# Designing an antibody Fv against a bacterial YqcC-like domain-containing protein

Target, a bacterial YqcC-like domain-containing protein: MSIEKQILYKLQLIEATMKTVGTWKDYPPKPEAFESSEPFCINTMSADEWLQWVLIPRMRALIEKKASLPTAFSIAPYFEEVYKEEIERLLPLLEHLRALDSLFTQDA

Starting Fv (heavy chain H: and light chain L:, each numbered sequentially; target residues have no prefix): VH: QVQLVQSGAEVKKPGASVKVSCKAFGYTFTDNLIHWVRQAPGQGLEWVGWINAKNGDTNYAQKFQGRVTMTRDTSISTAYMELSRLRSDDTAVYYCARETPSFDDLTGLDYWGQGTMVTVSS VL: DIQMTQSPSSVSASVGDRVTIACRASQSVYTFFNWYQQRPGKAPQLLIYAASKLHSGVPSRFSGSGSGTDFTLTINSLQPEDFATYYCQQSTSSPYTFGGGTKLEIK

Here is the predicted structure of the unmutated complex.
């Protein structure tokens, strides 16, 4: 299975898990939130919003167009910090995020 | 200077085919997608499809599937769009346009060719 | 296919005016959304990408806003060169559809 197909599969699992644990929302952040220059839009979005409305759709678009993947990619540590007080409930999501990161550390 | 230069105007009869070229200058041709967009006289913009210049993969709007073929020649940095079984309602200006996909920046079609008028008449 | 609905289809305005053009997508396009300007007889030119980012060389009187399904283009203090047709476009998925256009005319 190609690296792109593996990434798409992990994104699918992340989305499904977010829906199950209740972090997936029916509405986007305010438009201004997307204008942040900070990593993860940390000053304008929650981690859940950034994952749903920025990361997942950008990665899917990049793969659809067969564009080059990022060579430095690590998001799980951010979510480990954000989720630390809900770890039992959110562990399945964290495991998927760690698995996604690992696909990029095996880089070419 | 990024530039896309298209082949000249074409007049065709219904049922014929047309092949429009788009030559790229000023950037690494294989790092980008080339989109084709058409505009009938007095009408809006209609997306036809894209070709990935690196690997030749294509994506066509369903409306054109089976009649359009996009190709490219990386040795001369040129993309092509061929439209077959022409009809009078294919009369339009056909534009090529560049997209540079990037995870960090979601660019649009940042540079456009000058357009190629294709006229289909009896 | 994602439908892109622009409004109004035309607008009449004077130099110095502020104009707002709306575009609505039939489903979420996130911020994969662009605005183009087309002057008569010319190819379209990229104006705004990623919903709100100005393309290089575009004057600051142009601004874009929106995410998801509802987007706006605003032109502050219209100049003579701004009388053109404006198109929105989504770039989330094929076909990468355009709106029907908004013709901005001198009043």
């Amino acid at each position: 299975m190609s690296i792109e197909k593996q990434i798409l599969y992990k994104l699918q699992l992340i989305e499904a898990t977010m829906k199950t644990v209740g972090t997936w929302k029916d509405y986007p952040p305010k438009p201004e939130a997307f204008e942040s220059s900070e990593p993860f839009c940390i000053n304008t979005m929650s981690a859940d919003e950034w994952l749903q409305w920025v990361l997942i759709p950008r990665m899917r678009a990049l793969i659809e167009k067969k564009a080059s993947l990022p060579t430095a990619f690590s998001i799980a540590p951010y979510f480990e910090e954000v989720y630390k007080e809900e770890i039992e409930r959110l562990l399945p999501l964290l495991e998927h995020l760690r698995a996604l990161d690992s696909l990029f550390t095996q880089d070419a | 200077q990024v530039q896309l230069v298209q082949s000249g105007a074409e007049v065709k009869k219904p049922g014929a085919s047309v092949k429009v070229s788009c030559k790229a200058f000023g950037y690494t041709f294989t790092d980008n997608l080339i989109h084709w967009v058409r505009q009938a006289p007095g009408q809006g913009l209609e997306w036809v499809g894209w070709i990935n210049a690196k690997n030749g993969d294509t994506n066509y709007a369903q409306k054109f599937q089976g009649r359009v073929t996009m190709t490219r020649d990386t040795s001369i940095s040129t993309a092509y769009m061929e439209l077959s079984r022409l009809r009078s309602d294919d009369t339009a200006v056909y534009y090529c346009a560049r997209e540079t996909p990037s995870f960090d920046d979601l660019t649009g079609l940042d540079y456009w060719g000058q357009g190629t008028m294709v006229t289909v008449s009896s | 296919d994602i439908q892109m609905t622009q409004s109004p289809s035309s607008v009449s305005a004077s130099v110095g005016d502020r104009v707002t053009i709306a575009c609505r997508a039939s489903q979420s396009v996130y911020t994969f959304f662009n605005w183009y300007q087309q002057r008569p007889g010319k190819a379209p030119q990229l104006l705004i990408y990623a919903a709100s980012k100005l393309h290089s060389g575009v004057p600051s009187r142009f601004s874009g806003s929106g995410s998801g399904t509802d987007f706006t283009l605003t032109i502050n203090s219209l100049q003579p060169e701004d009388f053109a047709t404006y198109y929105c476009q989504q770039s989330t998925s094929s076909p990468y559809t355009f709106g029907g256009g908004t013709k901005l005319e001198i009043k």

All structures and outcomes here are computed rather than measured, with each substitution judged by how a model rates the predicted interface.

## Trial 1

Problem: What do H:L33I in CDR-H1 and H:A53P in CDR-H2 do to the starting design?

Solution: The variant underperforms in silico, so the start remains the current lead. H:L33 originally rests against K65, while H:A53 has no steady partner. The variant cannot be placed reliably. Isoleucine's earlier branching may fit K65 poorly, or proline may distort its loop.

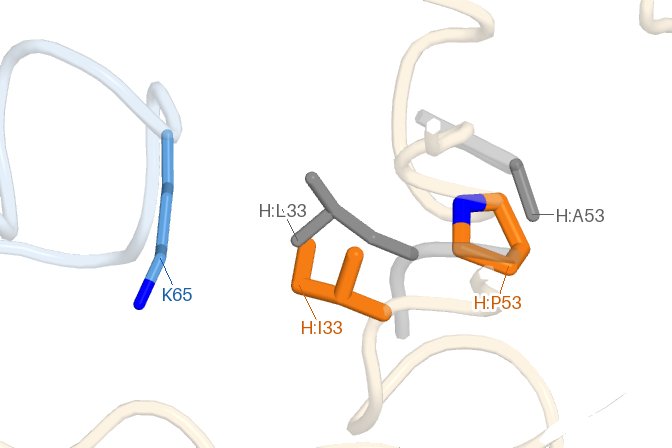
H:L33I and H:A53P are shown with K65, with old side chains gray, new ones orange and target residues blue. Only one of the repeated predictions is pictured each time, with dashes for its possible hydrogen bonds; the discussion ignores those that don't recur across predictions.

## Trial 2

Problem: Does lengthening a CDR-H2 amide with H:N52Q matter?

Solution: It ties with the current lead in silico and is not kept. Asparagine hydrogen-bonds to the K65 backbone, whereas glutamine bonds to the K66 backbone and lies against that residue. H:W50 gains contact with K66 and L:Y96 with K65, but L:S67 loses its bond to the P29 backbone. These changes may cancel out.

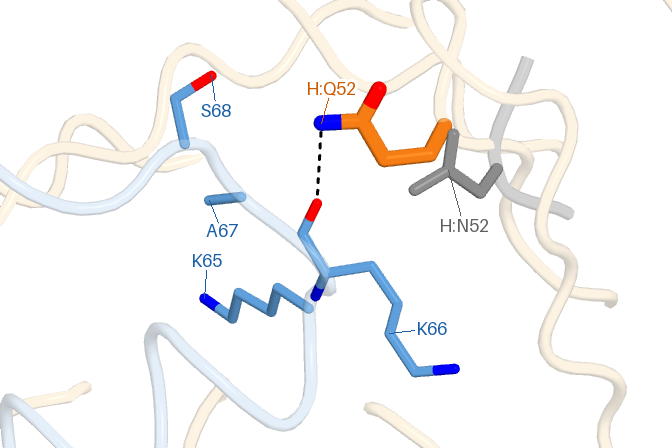
H:N52Q is shown with K65, K66, A67 and S68.

## Trial 3

Problem: How does CDR-H3 respond to H:S102Q and H:D104L?

Solution: The pair underperforms badly in silico and is dropped. In the current lead, H:S102 only grazes L62, and H:D104 grazes R58. No dependable binding geometry emerges for the variant. Glutamine may crowd the loop, or removing an acid near R58 may cost a useful attraction.

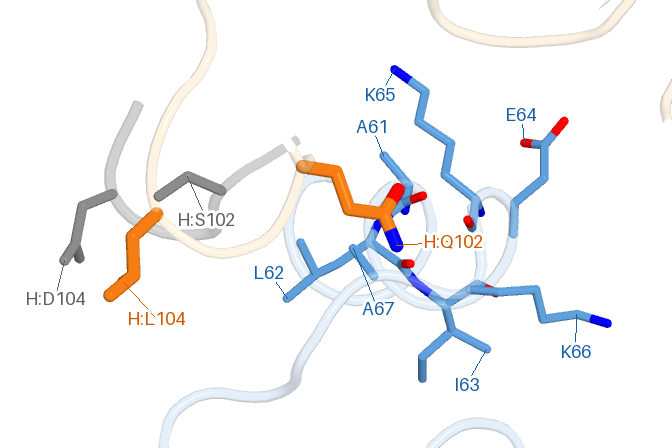
H:S102Q and H:D104L are overlaid on the earlier pose, with target residues A61 through A67.

## Trial 4

Problem: What follows from H:E99D in CDR-H3 and L:Y96R in CDR-L3?

Solution: This design underperforms the current lead in silico and is set aside. H:E99 normally forms a salt bridge with K65, and L:Y96 hydrogen-bonds to E64. The new contacts are uncertain. Aspartate preserves the charge, while arginine replaces an aromatic ring with a positive group near K65, plausibly the greater disturbance.

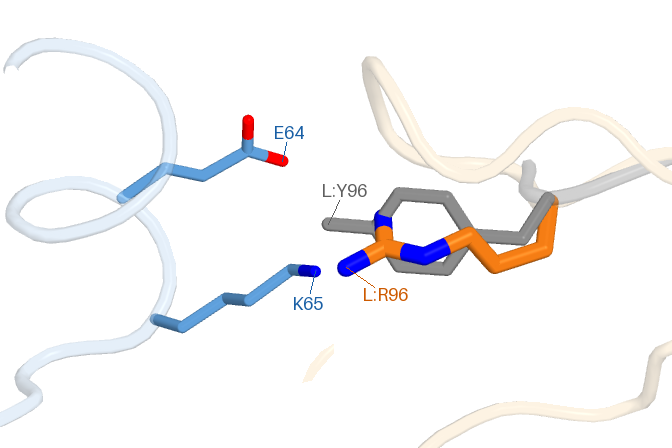
L:Y96R is superimposed on the earlier pose, with E64 and K65.

## Trial 5

Problem: How do H:P101Y in CDR-H3 and L:Y30L in CDR-L1 fare?

Solution: They underperform by a wide margin in silico, and neither is retained. H:P101 sits against A67 in the current lead, and L:Y30 against W53 and P57. The model cannot settle on a placement for the variant. Losing either proline's compact rigidity or tyrosine's broad ring could be responsible.

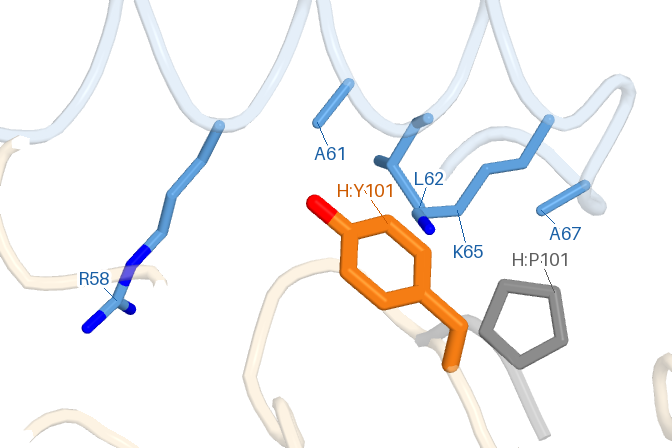
H:P101Y is shown with R58, A61, L62, K65 and A67.

## Trial 6

Problem: What is the effect of the adjacent CDR-H3 substitutions H:D105E and H:L106P?

Solution: Together they outperform the start in silico, giving a new current lead. H:D105 has no steady contact and H:L106 leans on R58; both replacements just brush that arginine. Elsewhere, H:D104 gains a backbone hydrogen bond to R58, L:S52 gains a hydrogen bond to E35, and positive L:K53 no longer lies close to R58. The benefit may come from a reshaped loop, though neither substitution is tested alone.

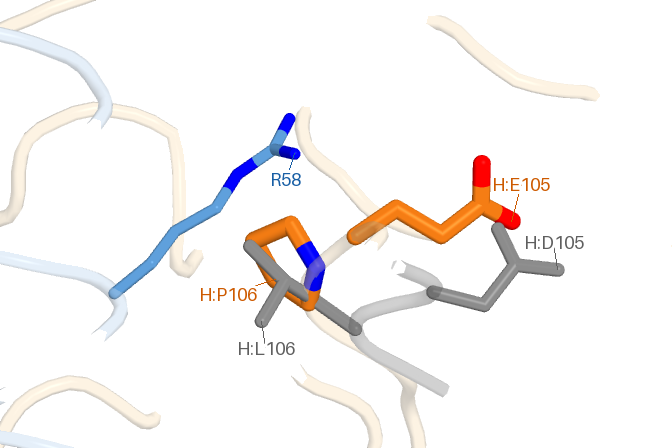
H:D105E and H:L106P are shown with R58.

## Trial 7

Problem: What happens with H:N52W in CDR-H2 and L:Y96E in CDR-L3?

Solution: In silico, the variant greatly underperforms the current lead, which stays. H:N52 ordinarily bonds to the K65 backbone, while L:Y96 bonds to E64 and touches K65. No trustworthy arrangement is predicted for their replacements. Tryptophan may be too bulky, and glutamate may repel E64.

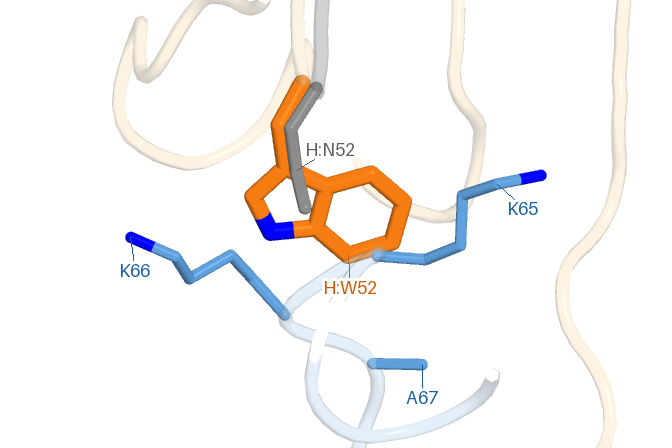
H:N52W is shown with K65, K66 and A67.

## Trial 8

Problem: How does H:N52D in CDR-H2 combine with H:S102L in CDR-H3?

Solution: The combination underperforms severely in silico and is discarded. Its contacts cannot be assigned, but aspartate lacks the amide donor that H:N52 can offer the K65 backbone. Leucine also adds bulk where H:S102 skims L62. Both enlargements of H:S102 accompany large losses, suggesting limited room, although each comes with another substitution.

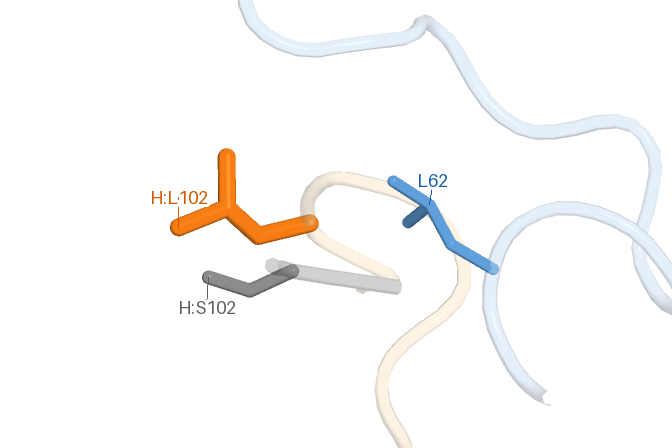
H:S102L is laid onto the earlier pose, with L62.

## Trial 9

Problem: What comes of H:N59D in CDR-H2 with H:E99Y in CDR-H3?

Solution: The result underperforms heavily in silico, leaving the current lead unchanged. H:N59 lightly touches E64, so an acid there could be repelled. Tyrosine cannot reproduce the salt bridge from H:E99 to K65. Without a reliable model of the variant complex, either explanation remains possible.

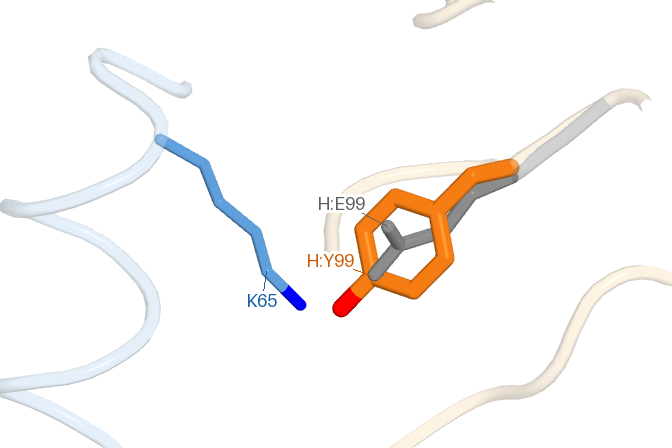
H:E99Y is overlaid on the earlier pose, with K65.

## Trial 10

Problem: How does H:E99D in CDR-H3 fare alongside L:T92V in CDR-L3?

Solution: This pair outperforms the current lead in silico, and both are carried forward. The shorter H:D99 keeps the K65 salt bridge while giving up glutamate's packing. L:T92 grazes E64, and valine grazes A61 as well. H:N52 adds a bond to the K66 backbone, while H:F103 loses contact with L62. Credit cannot be divided, but aspartate's acceptability here points toward L:Y96R as the liability in trial 4.

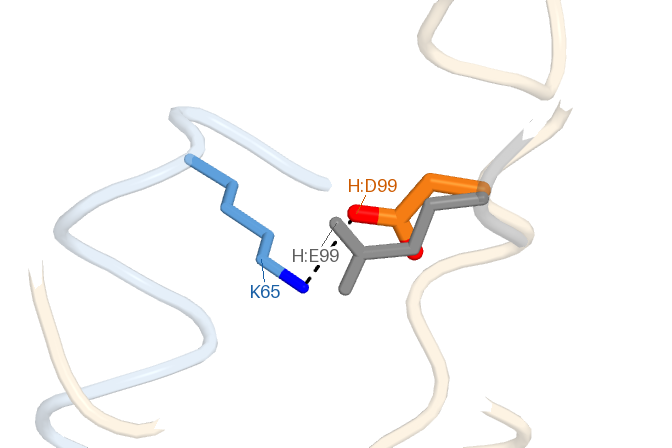
H:E99D is shown with K65.

## Trial 11

Problem: What do H:P106I in CDR-H3 and L:F32L in CDR-L1 change?

Solution: The design comes out about level in silico and is not adopted. Isoleucine lies against R58 more fully than proline does. Meanwhile, L:F32 spans P57, R58 and A61, but leucine retains only P57. Packing gained on one chain may offset packing lost on the other.

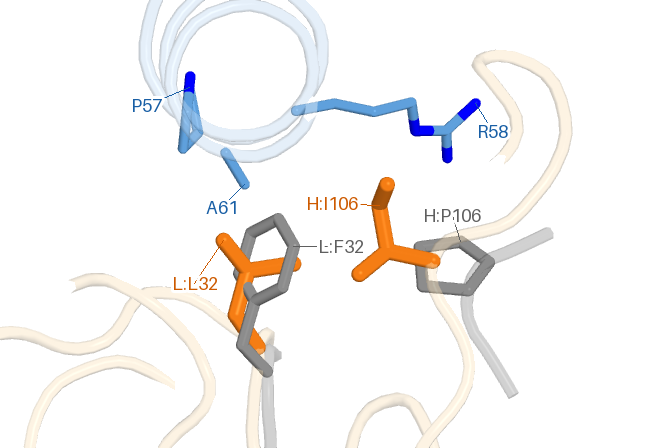
H:P106I and L:F32L are shown with P57, R58 and A61.

## Trial 12

Problem: What results from H:N55D in CDR-H2 and L:K53F in CDR-L2?

Solution: They underperform in silico, so the current lead stands. H:N55 has a faint contact with K66 that aspartate loses. L:K53, again near the like-charged R58 in the current lead, becomes a phenylalanine resting against E35. Removing that repulsion might be expected to help, but a nonpolar ring beside an acid, or the lost K66 contact, may cost more.

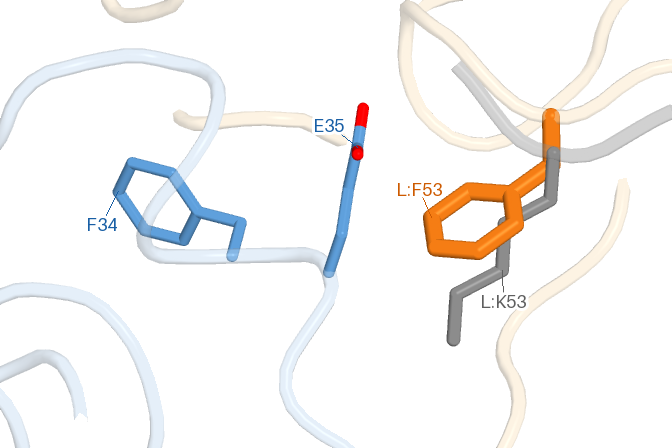
L:K53F is shown with F34 and E35.

## Trial 13

Problem: Does L:H55Q in CDR-L2 make a difference?

Solution: It outperforms in silico and joins the current lead. Neither histidine nor glutamine steadily touches the target, so direct contacts do not explain the gain. H:F103 regains its packing against L62 and loses a backbone hydrogen bond to R58, which suggests an indirect effect on CDR-H3.

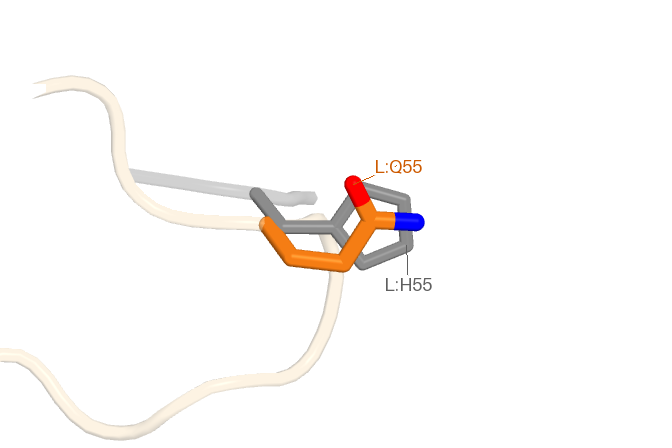
L:H55Q is shown, with no target residue near enough to draw.

## Trial 14

Problem: How does H:N52Q in CDR-H2 behave in this changed background?

Solution: Once more it roughly matches the current lead in silico, and asparagine stays. H:N52 now bonds to the backbones of K65 and K66. Glutamine keeps only the K66 bond, and H:D57 stops packing against K66. Either amide appears adequate here.

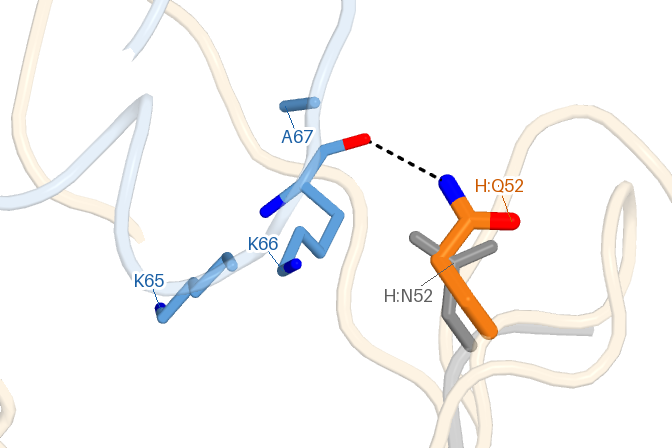
H:N52Q is shown with K65, K66 and A67.

## Trial 15

Problem: What is the outcome of H:P101L in CDR-H3 with L:Y30R in CDR-L1?

Solution: The variant underperforms sharply in silico and is rejected. H:P101 nestles against K65 and A67 in the current lead, and L:Y30 against W53 and P57. The variant's placement is unresolved. As in trial 5, the proline and the aromatic ring disappear together, so at least one probably matters.

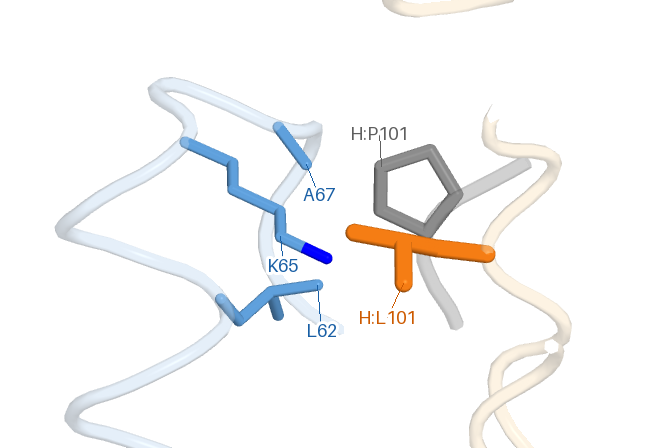
H:P101L is superimposed on the earlier pose, with L62, K65 and A67.

## The resulting design

The best design is the one from trial 13: VH: QVQLVQSGAEVKKPGASVKVSCKAFGYTFTDNLIHWVRQAPGQGLEWVGWINAKNGDTNYAQKFQGRVTMTRDTSISTAYMELSRLRSDDTAVYYCARDTPSFDEPTGLDYWGQGTMVTVSS VL: DIQMTQSPSSVSASVGDRVTIACRASQSVYTFFNWYQQRPGKAPQLLIYAASKLQSGVPSRFSGSGSGTDFTLTINSLQPEDFATYYCQQSVSSPYTFGGGTKLEIK

It carries H:E99D, H:D105E, H:L106P, L:H55Q and L:T92V. It far outperforms the start in silico, and its interface is predicted with moderate confidence.

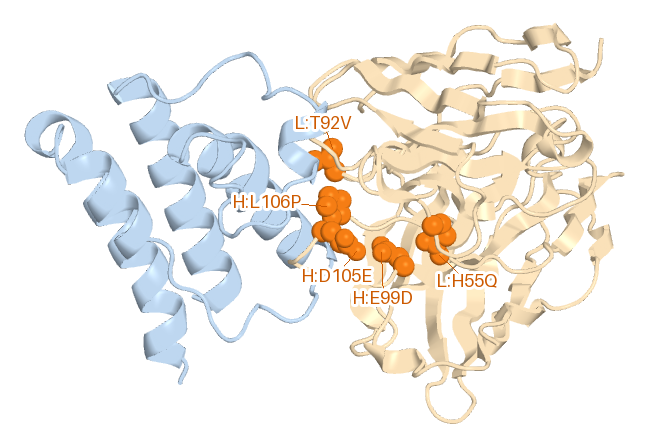
The final complex is shown with the target pale blue, the binder pale orange and side chains that differ from the start as orange spheres.

## What this target wants from a binder

The predictions favor surrounding K65 with an acid at H:99 and packing from H:L33, H:W50, H:P101 and L:Y96. An amide at H:52 suits the nearby target backbone, while L:Y96 and the L:S94 backbone hydrogen-bond to E64.

Aromatic rings cover much of the remaining modelled site. H:F103 meets L55, R58, M59, L62, P70 and F73, though it is never varied. L:Y30 covers W53 and P57, and L:F32 covers P57, R58 and A61. Hydrogen bonds from the H:D104 backbone to R58 and from L:S52 to E35 add polar support.

The predictions also favor adjustments around these contacts, such as H:E105 with H:P106, or L:Q55. They disfavor designs that enlarge H:S102, put a charge at L:96, remove the acid at H:99 or the amide at H:52, or replace H:P101 and L:Y30 together. These cautions all come from paired substitutions, so the blame at any single position remains an inference.